# Mutating a minibinder against bacterial metallothionein

Target, bacterial metallothionein: MDNIELESELTCPECGHQVVETMPVDRCQFYYECEGCGALLRPKPGDCCVFCSFGTVPCPPIQQARAEGREGGCCS

Starting binder: SPIFMSKKDLDIFLDQTRILFKKKKISEETFKENENSFRKDAGEDGIYLSKQHQSTIEVFYRMWKKHGVVISESIRKFVRENLGLN

Folding the sequences together gives this model.
Amino acid sequence: MDNIELESELTCPECGHQVVETMPVDRCQFYYECEGCGALLRPKPGDCCVFCSFGTVPCPPIQQARAEGREGGCCS
Amino acid sequence: SPIFMSKKDLDIFLDQTRILFKKKKISEETFKENENSFRKDAGEDGIYLSKQHQSTIEVFYRMWKKHGVVISESIRKFVRENLGLN
Repeated sequence: MDNIELESELTCPECGHQVVETMPVDRCQFYYECEGCGALLRPKPGDCCVFCSFGTVPCPPIQQARAEGREGGCCS
Repeated sequence: SPIFMSKKDLDIFLDQTRILFKKKKISEETFKENENSFRKDAGEDGIYLSKQHQSTIEVFYRMWKKHGVVISESIRKFVRENLGLN
């Protein structure tokens, strides 16, 4: 459970298009353009990145914070 | 290390993103949300970019290229030197 998972499957809430993305390790991704329908996705209220809202695993900064026992905000 | 974007470059970034709204590639709500996000954290001389802001610049840079928005040379230089984008 120490490894940071870098691949996440995003599911577009507008059209259902699914794609496996390699997440950036050093940035929080707030906007994402869906390759299926072109919608510019943004996180759900309370989330700070699209991977936390629509992906299969949290973004790498959140994974790292949890592994270190910290509460991390994606924006910090 | 912190990445700083000057007020001039911030204004250009937001103007170029307004062009995406005019081309109907992003909604007015999205344009205003993004503008507010950057300006609320900006000072008089510019903004120190959070990791979220850095990702947002990358997203809009790719959208400008994809949708034919002419990208200012100042912004091209900024993203190349600070974000590693071509």

All structures and binding outcomes here were computed, and none was measured.

## Trial 1: E33->W and S55->H

The predicted effect of E33->W with S55->H was unfavorable for binding. Binder E33, on helix 2, had touched target F30, hydrogen-bonded to Y31 and formed a salt bridge with R42, while binder S55, on helix 3, had only grazed the target. Tryptophan cannot supply that negative charge, but the variant had no reliable modeled placement, so the cause stayed uncertain.

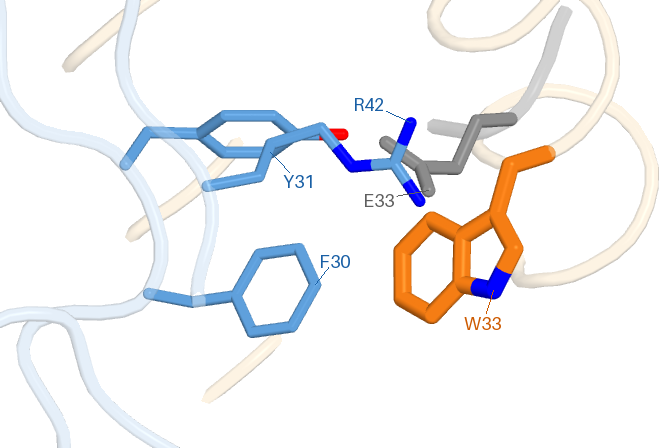
E33->W near target F30, Y31 and R42, with the old side chain gray, the new one orange and target residues blue. Each close-up shows one of several predicted models, with close polar atoms joined by dashes; the text counts only contacts that most of the models share.

## Trial 2: T30->I and M63->L

In a word, the prediction for T30->I with M63->L was better. On helix 2, threonine had touched only target Y31, whereas the larger, nonpolar isoleucine also reached L40 and R42. On helix 3, leucine kept methionine's contacts with target E33 and L40, though binder I26 lost its packing against L40. Broader nonpolar contact may have helped, but neither mutation was tested alone. Both entered the baseline.

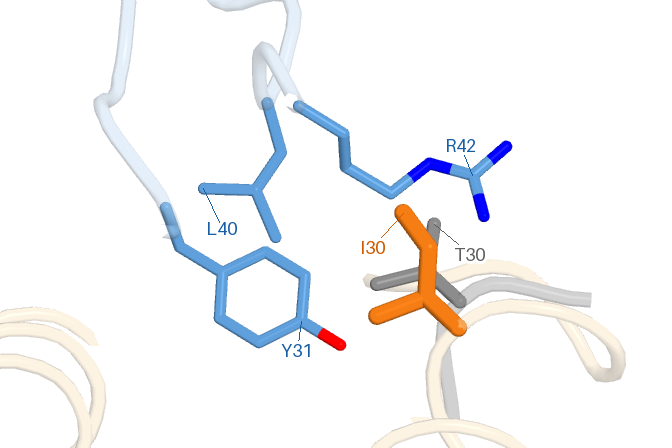
T30->I beside target Y31, L40 and R42.

## Trial 3: V59->N and F60->Y

V59->N with F60->Y greatly weakened predicted affinity. Both original helix 3 residues had rested against target Y31. The variant could not be placed confidently, but its polar groups plausibly suited that ring less well than nonpolar side chains did.

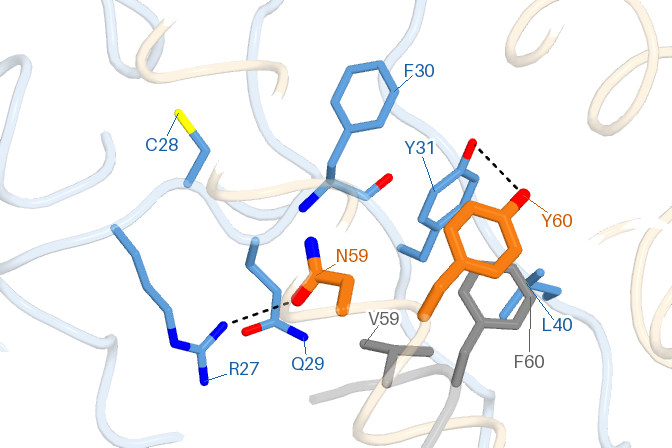
V59->N and F60->Y with target R27 through Y31 and L40.

## Trial 4: I30->H and K66->N

Judged against the baseline, I30->H with K66->N conferred essentially no change in predicted binding, and neither was kept. Histidine hydrogen-bonded to target Y31 and R42, while asparagine gave up lysine's salt bridge to target E33. Binder K24 bridged to that glutamate instead, and binder F21 met target L40. These gains may have offset the losses, which included binder E29's salt bridge and binder E33's contacts with target F30 and Y31.

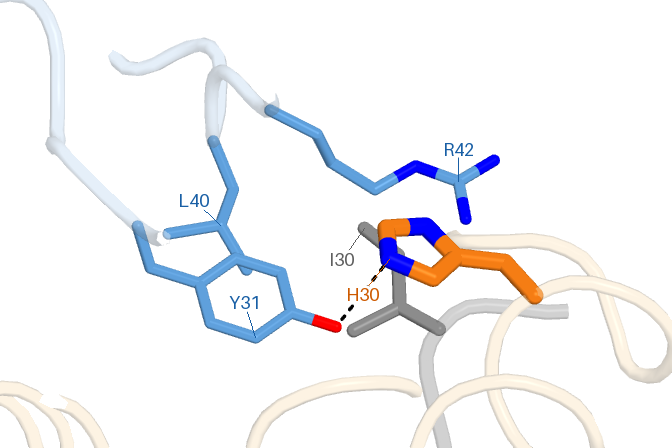
I30->H beside target Y31, L40 and R42.

## Trial 5: K51->F and Q52->V

With K51->F and Q52->V, the binder's predicted hold loosened. On helix 3, K51 had lain against target D26 and R27, and Q52 had touched target C28 and F30 and hydrogen-bonded to the C48 backbone. Nonpolar replacements may have suited this partly polar patch poorly, though no dependable pose emerged to confirm it.

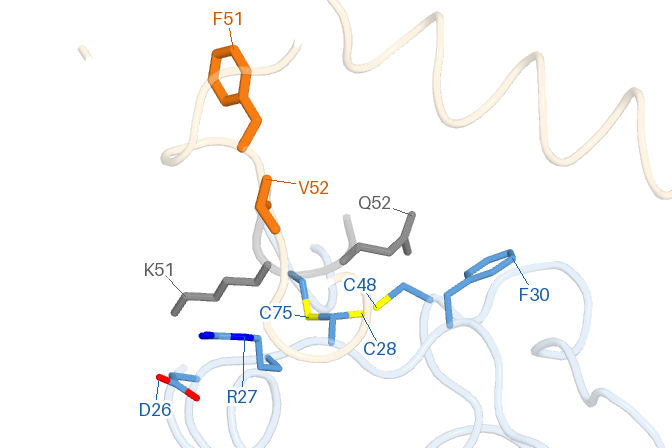
K51->F and Q52->V laid onto the baseline pose, near target D26, R27, C28 and F30.

## Trial 6: I19->E and I30->D

The form carrying I19->E and I30->D was predicted to grip less tightly. Position 19, on helix 1, made no steady target contact before or after. Aspartate formed a salt bridge with target R42 but left Y31, and binder E33 lost its own links to target F30, Y31 and R42. The new acid may have competed with E33 for the arginine.

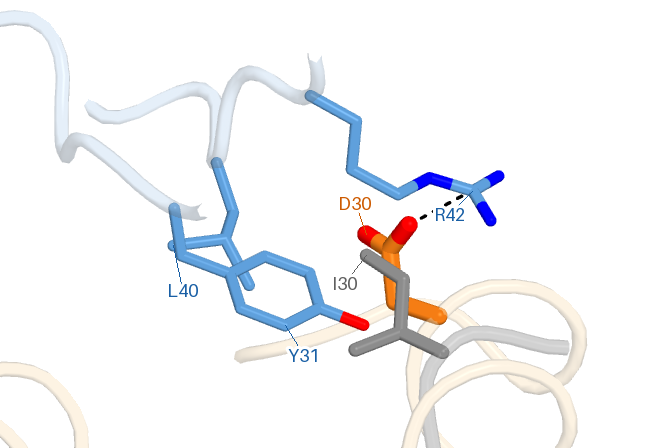
I30->D beside target Y31, L40 and R42.

## Trial 7: T56->K and F60->D

The computed effect of T56->K with F60->D was strongly unfavorable. Both original helix 3 residues had packed against target Y31. Burying charges beside a ring means stripping away their water, a plausible penalty here, although the variant's placement was too uncertain to read contacts from.

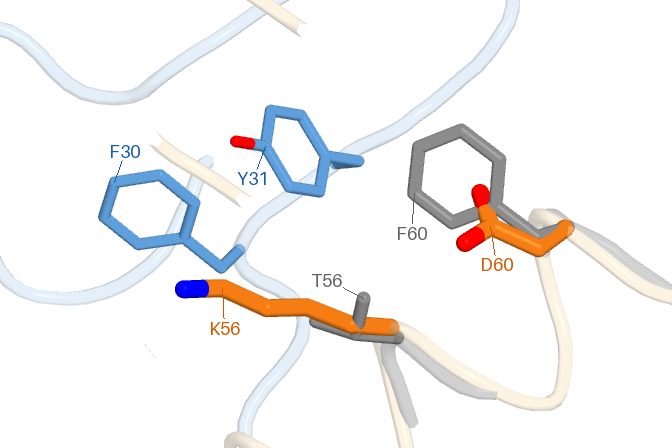
T56->K and F60->D laid onto the baseline pose, near target F30 and Y31.

## Trial 8: E29->S and L63->Q

For E29->S with L63->Q, the one-word prediction was worse. On helix 2, serine replaced the salt bridge to target R42 with a hydrogen bond. On helix 3, glutamine hydrogen-bonded to target E33 but gave up leucine's packing against that residue and L40. Either trade could have been responsible.

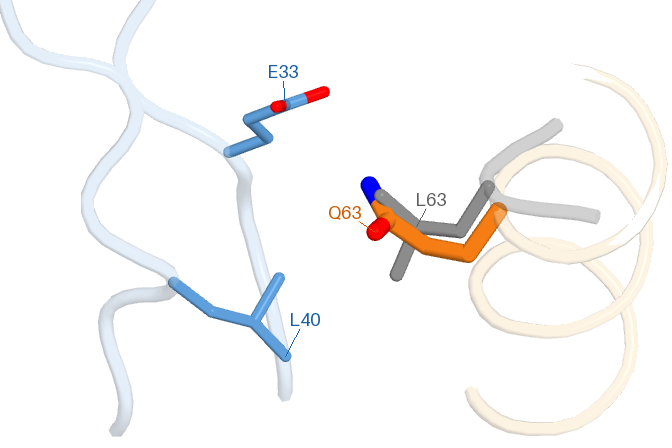
L63->Q beside target E33 and L40.

## Trial 9: K51->F and F60->L

K51->F with F60->L weakened predicted affinity. Binder F51 still touched target D26 but not R27, which also lost contact with binder Q54. Leucine at 60 made no steady contact where phenylalanine had reached target Y31, suggesting that being nonpolar was not enough there without the ring's reach.

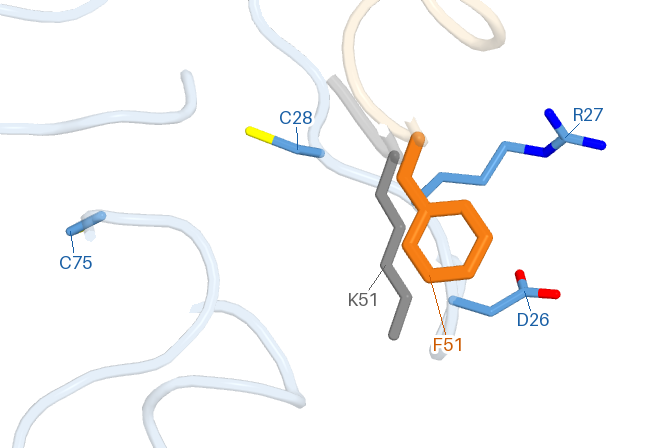
K51->F near target D26, R27, C28 and C75.

## Trial 10: S55->A and K66->A

Compared with the baseline, S55->A with K66->A conferred diminished predicted binding. Alanine at 55 touched target R27 but lacked the hydroxyl that had bonded to target Q29 and the C28 backbone. Alanine at 66 dropped the salt bridge to target E33. Losing K66 had been tolerated in trial 4, which pointed toward the serine, although binder K24 had supplied a substitute bridge there.

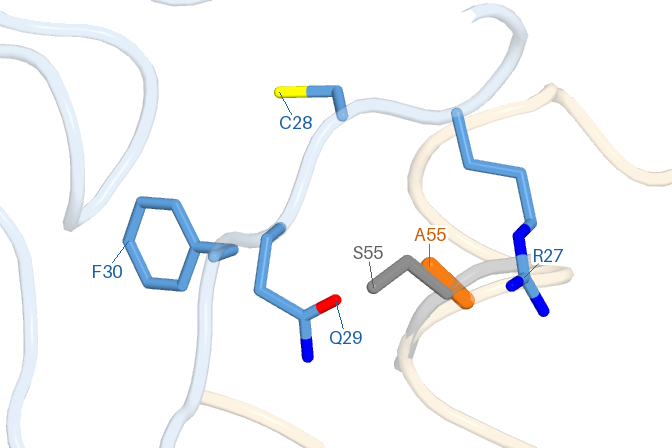
S55->A near target R27, C28, Q29 and F30.

## Trial 11: N34->L and Q54->I

With N34->L and Q54->I, the predicted hold tightened greatly, and both joined the baseline. Leucine on helix 2 lay against target Y31, as asparagine had. Isoleucine on helix 3 kept glutamine's packing against target R27 without its hydrogen bond. Binder K51 also gained a backbone-to-backbone hydrogen bond with target C28, and binder S55 packed against target Q29. Nonpolar side chains probably suited the tyrosine ring or the arginine's hydrocarbon stem better than amides did, but the two contributions could not be separated.

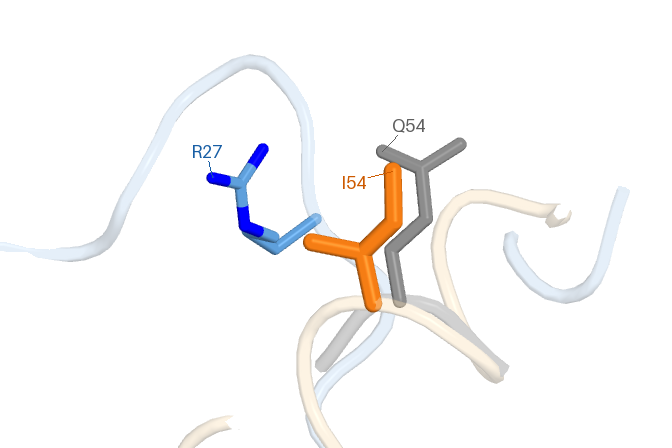
Q54->I beside target R27.

## Trial 12: I30->E and L34->I

The binder with I30->E and L34->I was predicted to grip less tightly. Glutamate gained a salt bridge to target R42 but lost Y31, much as aspartate had. Binder I34 still touched Y31, while binder K51's backbone bond to target C28 disappeared. Again, an acid at 30 seemed a poor exchange, though isoleucine's different branching may also have mattered.

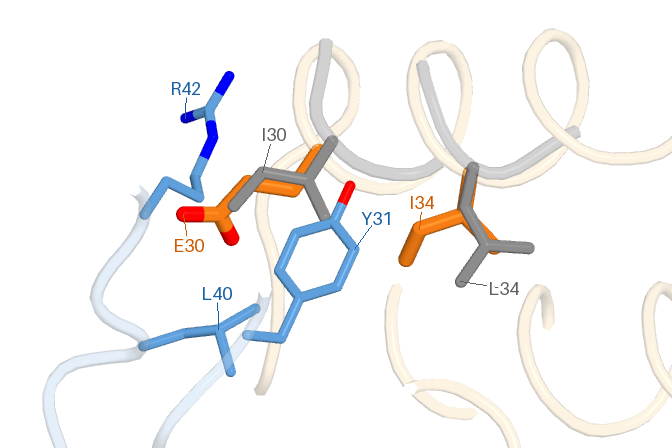
I30->E and L34->I beside target Y31, L40 and R42.

## Trial 13: S55->E and E58->I

The modeled effect of S55->E with E58->I was strongly unfavorable. The salt bridge to target R27 moved along helix 3 from position 58 to 55, leaving I58 scarcely in contact. E55 touched more of the target, including P24, yet the bonds from binder positions 55 and 51 to the target's C28 backbone were gone. The larger side chain may have crowded that loop.

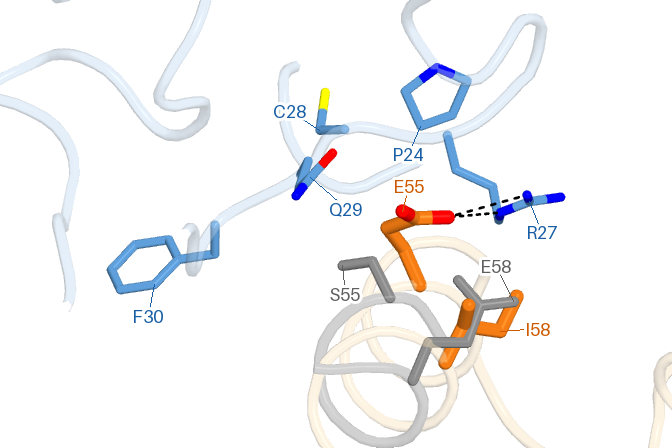
S55->E and E58->I near target P24 and R27 through F30.

## Trial 14: E29->N and E33->V

Summed up in a word, E29->N with E33->V was predicted to be worse. Both helix 2 salt bridges to target R42 vanished: asparagine offered only a hydrogen bond, and valine merely brushed target Y31 and R42. Binder I30 also lost Y31. Leaving the arginine without these acidic partners was a likely cost.

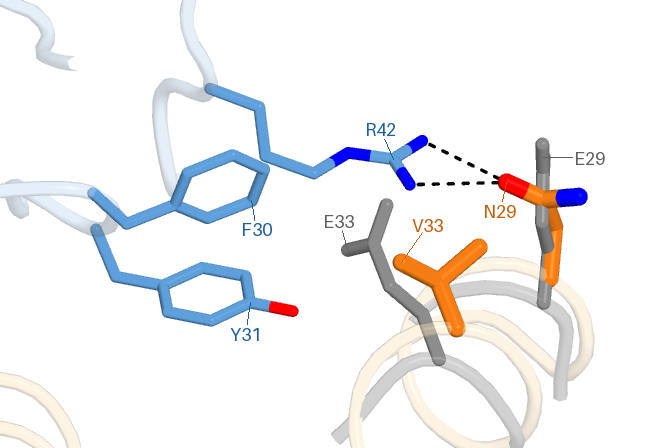
E29->N and E33->V near target F30, Y31 and R42.

## Trial 15: E29->W and K51->Q

E29->W with K51->Q sharply weakened predicted affinity. Tryptophan lay against target R42 without a salt bridge, and glutamine stayed on target D26 and R27 without the backbone bond to C28. Binder I30 and E58 also lost packing against target R42 and R27, respectively. Because glutamine has the same backbone as lysine, the lost bond suggested a shift in how the binder sat.

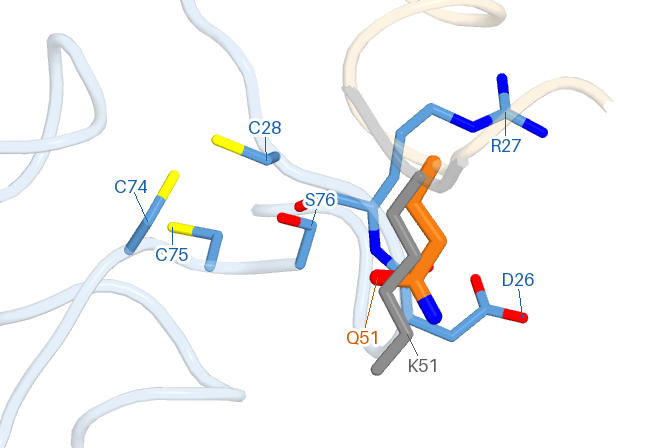
K51->Q near target D26 through C28 and C74 through S76.

## Trial 16: I26->V and I30->T

Against the baseline, I26->V with I30->T left predicted binding about the same, and neither was kept. Valine, in a binder loop, packed against target L40, which isoleucine had only grazed. Threonine hydrogen-bonded to target R42 but left Y31 and L40. As in trial 4, binder F21 and K24 gained contacts while binder E29 and E33 lost some, apparently an even trade.

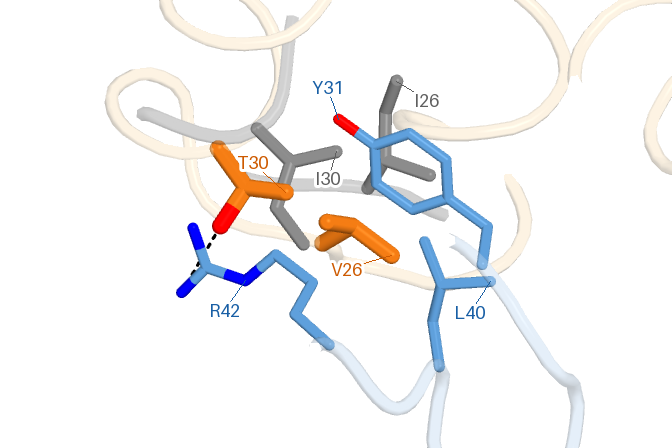
I26->V and I30->T beside target Y31, L40 and R42.

## The resulting design

The best design came from trial 11. It carried T30->I, N34->L, Q54->I and M63->L, had a confidently modeled interface, and was predicted to bind far better than the start.

Final binder: SPIFMSKKDLDIFLDQTRILFKKKKISEEIFKELENSFRKDAGEDGIYLSKQHISTIEVFYRLWKKHGVVISESIRKFVRENLGLN

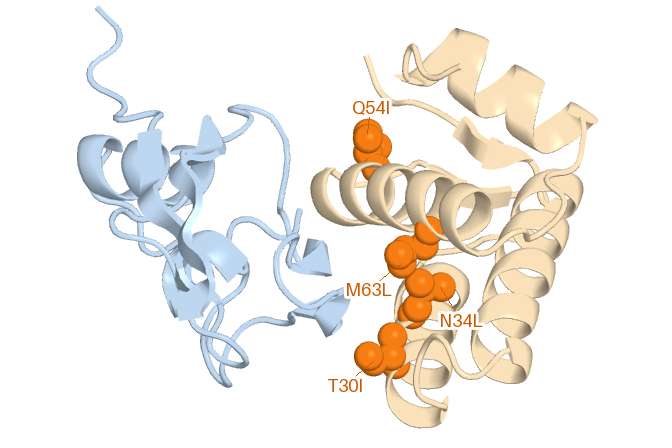
The final complex, with the target pale blue, the binder pale orange and side chains changed from the start as orange spheres.

## What this target wants from a binder

Because mutations came in pairs, preferences at single positions remained inferences. The predictions favored a largely nonpolar cradle around target Y31, built from binder I30, L34, T56, V59 and aromatic F60, with leucine retained at 63. Histidine and threonine were tolerated at 30 alongside other changes.

Around that cradle, they favored acids facing the target's arginines: binder E29 and E33 for R42, and binder E58, beside nonpolar I54, for R27. At target C28, they favored backbone hydrogen bonds with the small binder S55 and the main chain of binder K51, with binder Q52 packed alongside. Binder K66 paired with target E33 but appeared replaceable.

The predictions argued against charges at binder positions 56 and 60, added polarity at 59, 60 or 63, a smaller side chain at 60, acids at 30, removing the acids that faced arginines, and replacing K51, Q52 or S55. A new salt bridge was not enough to improve predicted binding when existing contacts were lost along with it.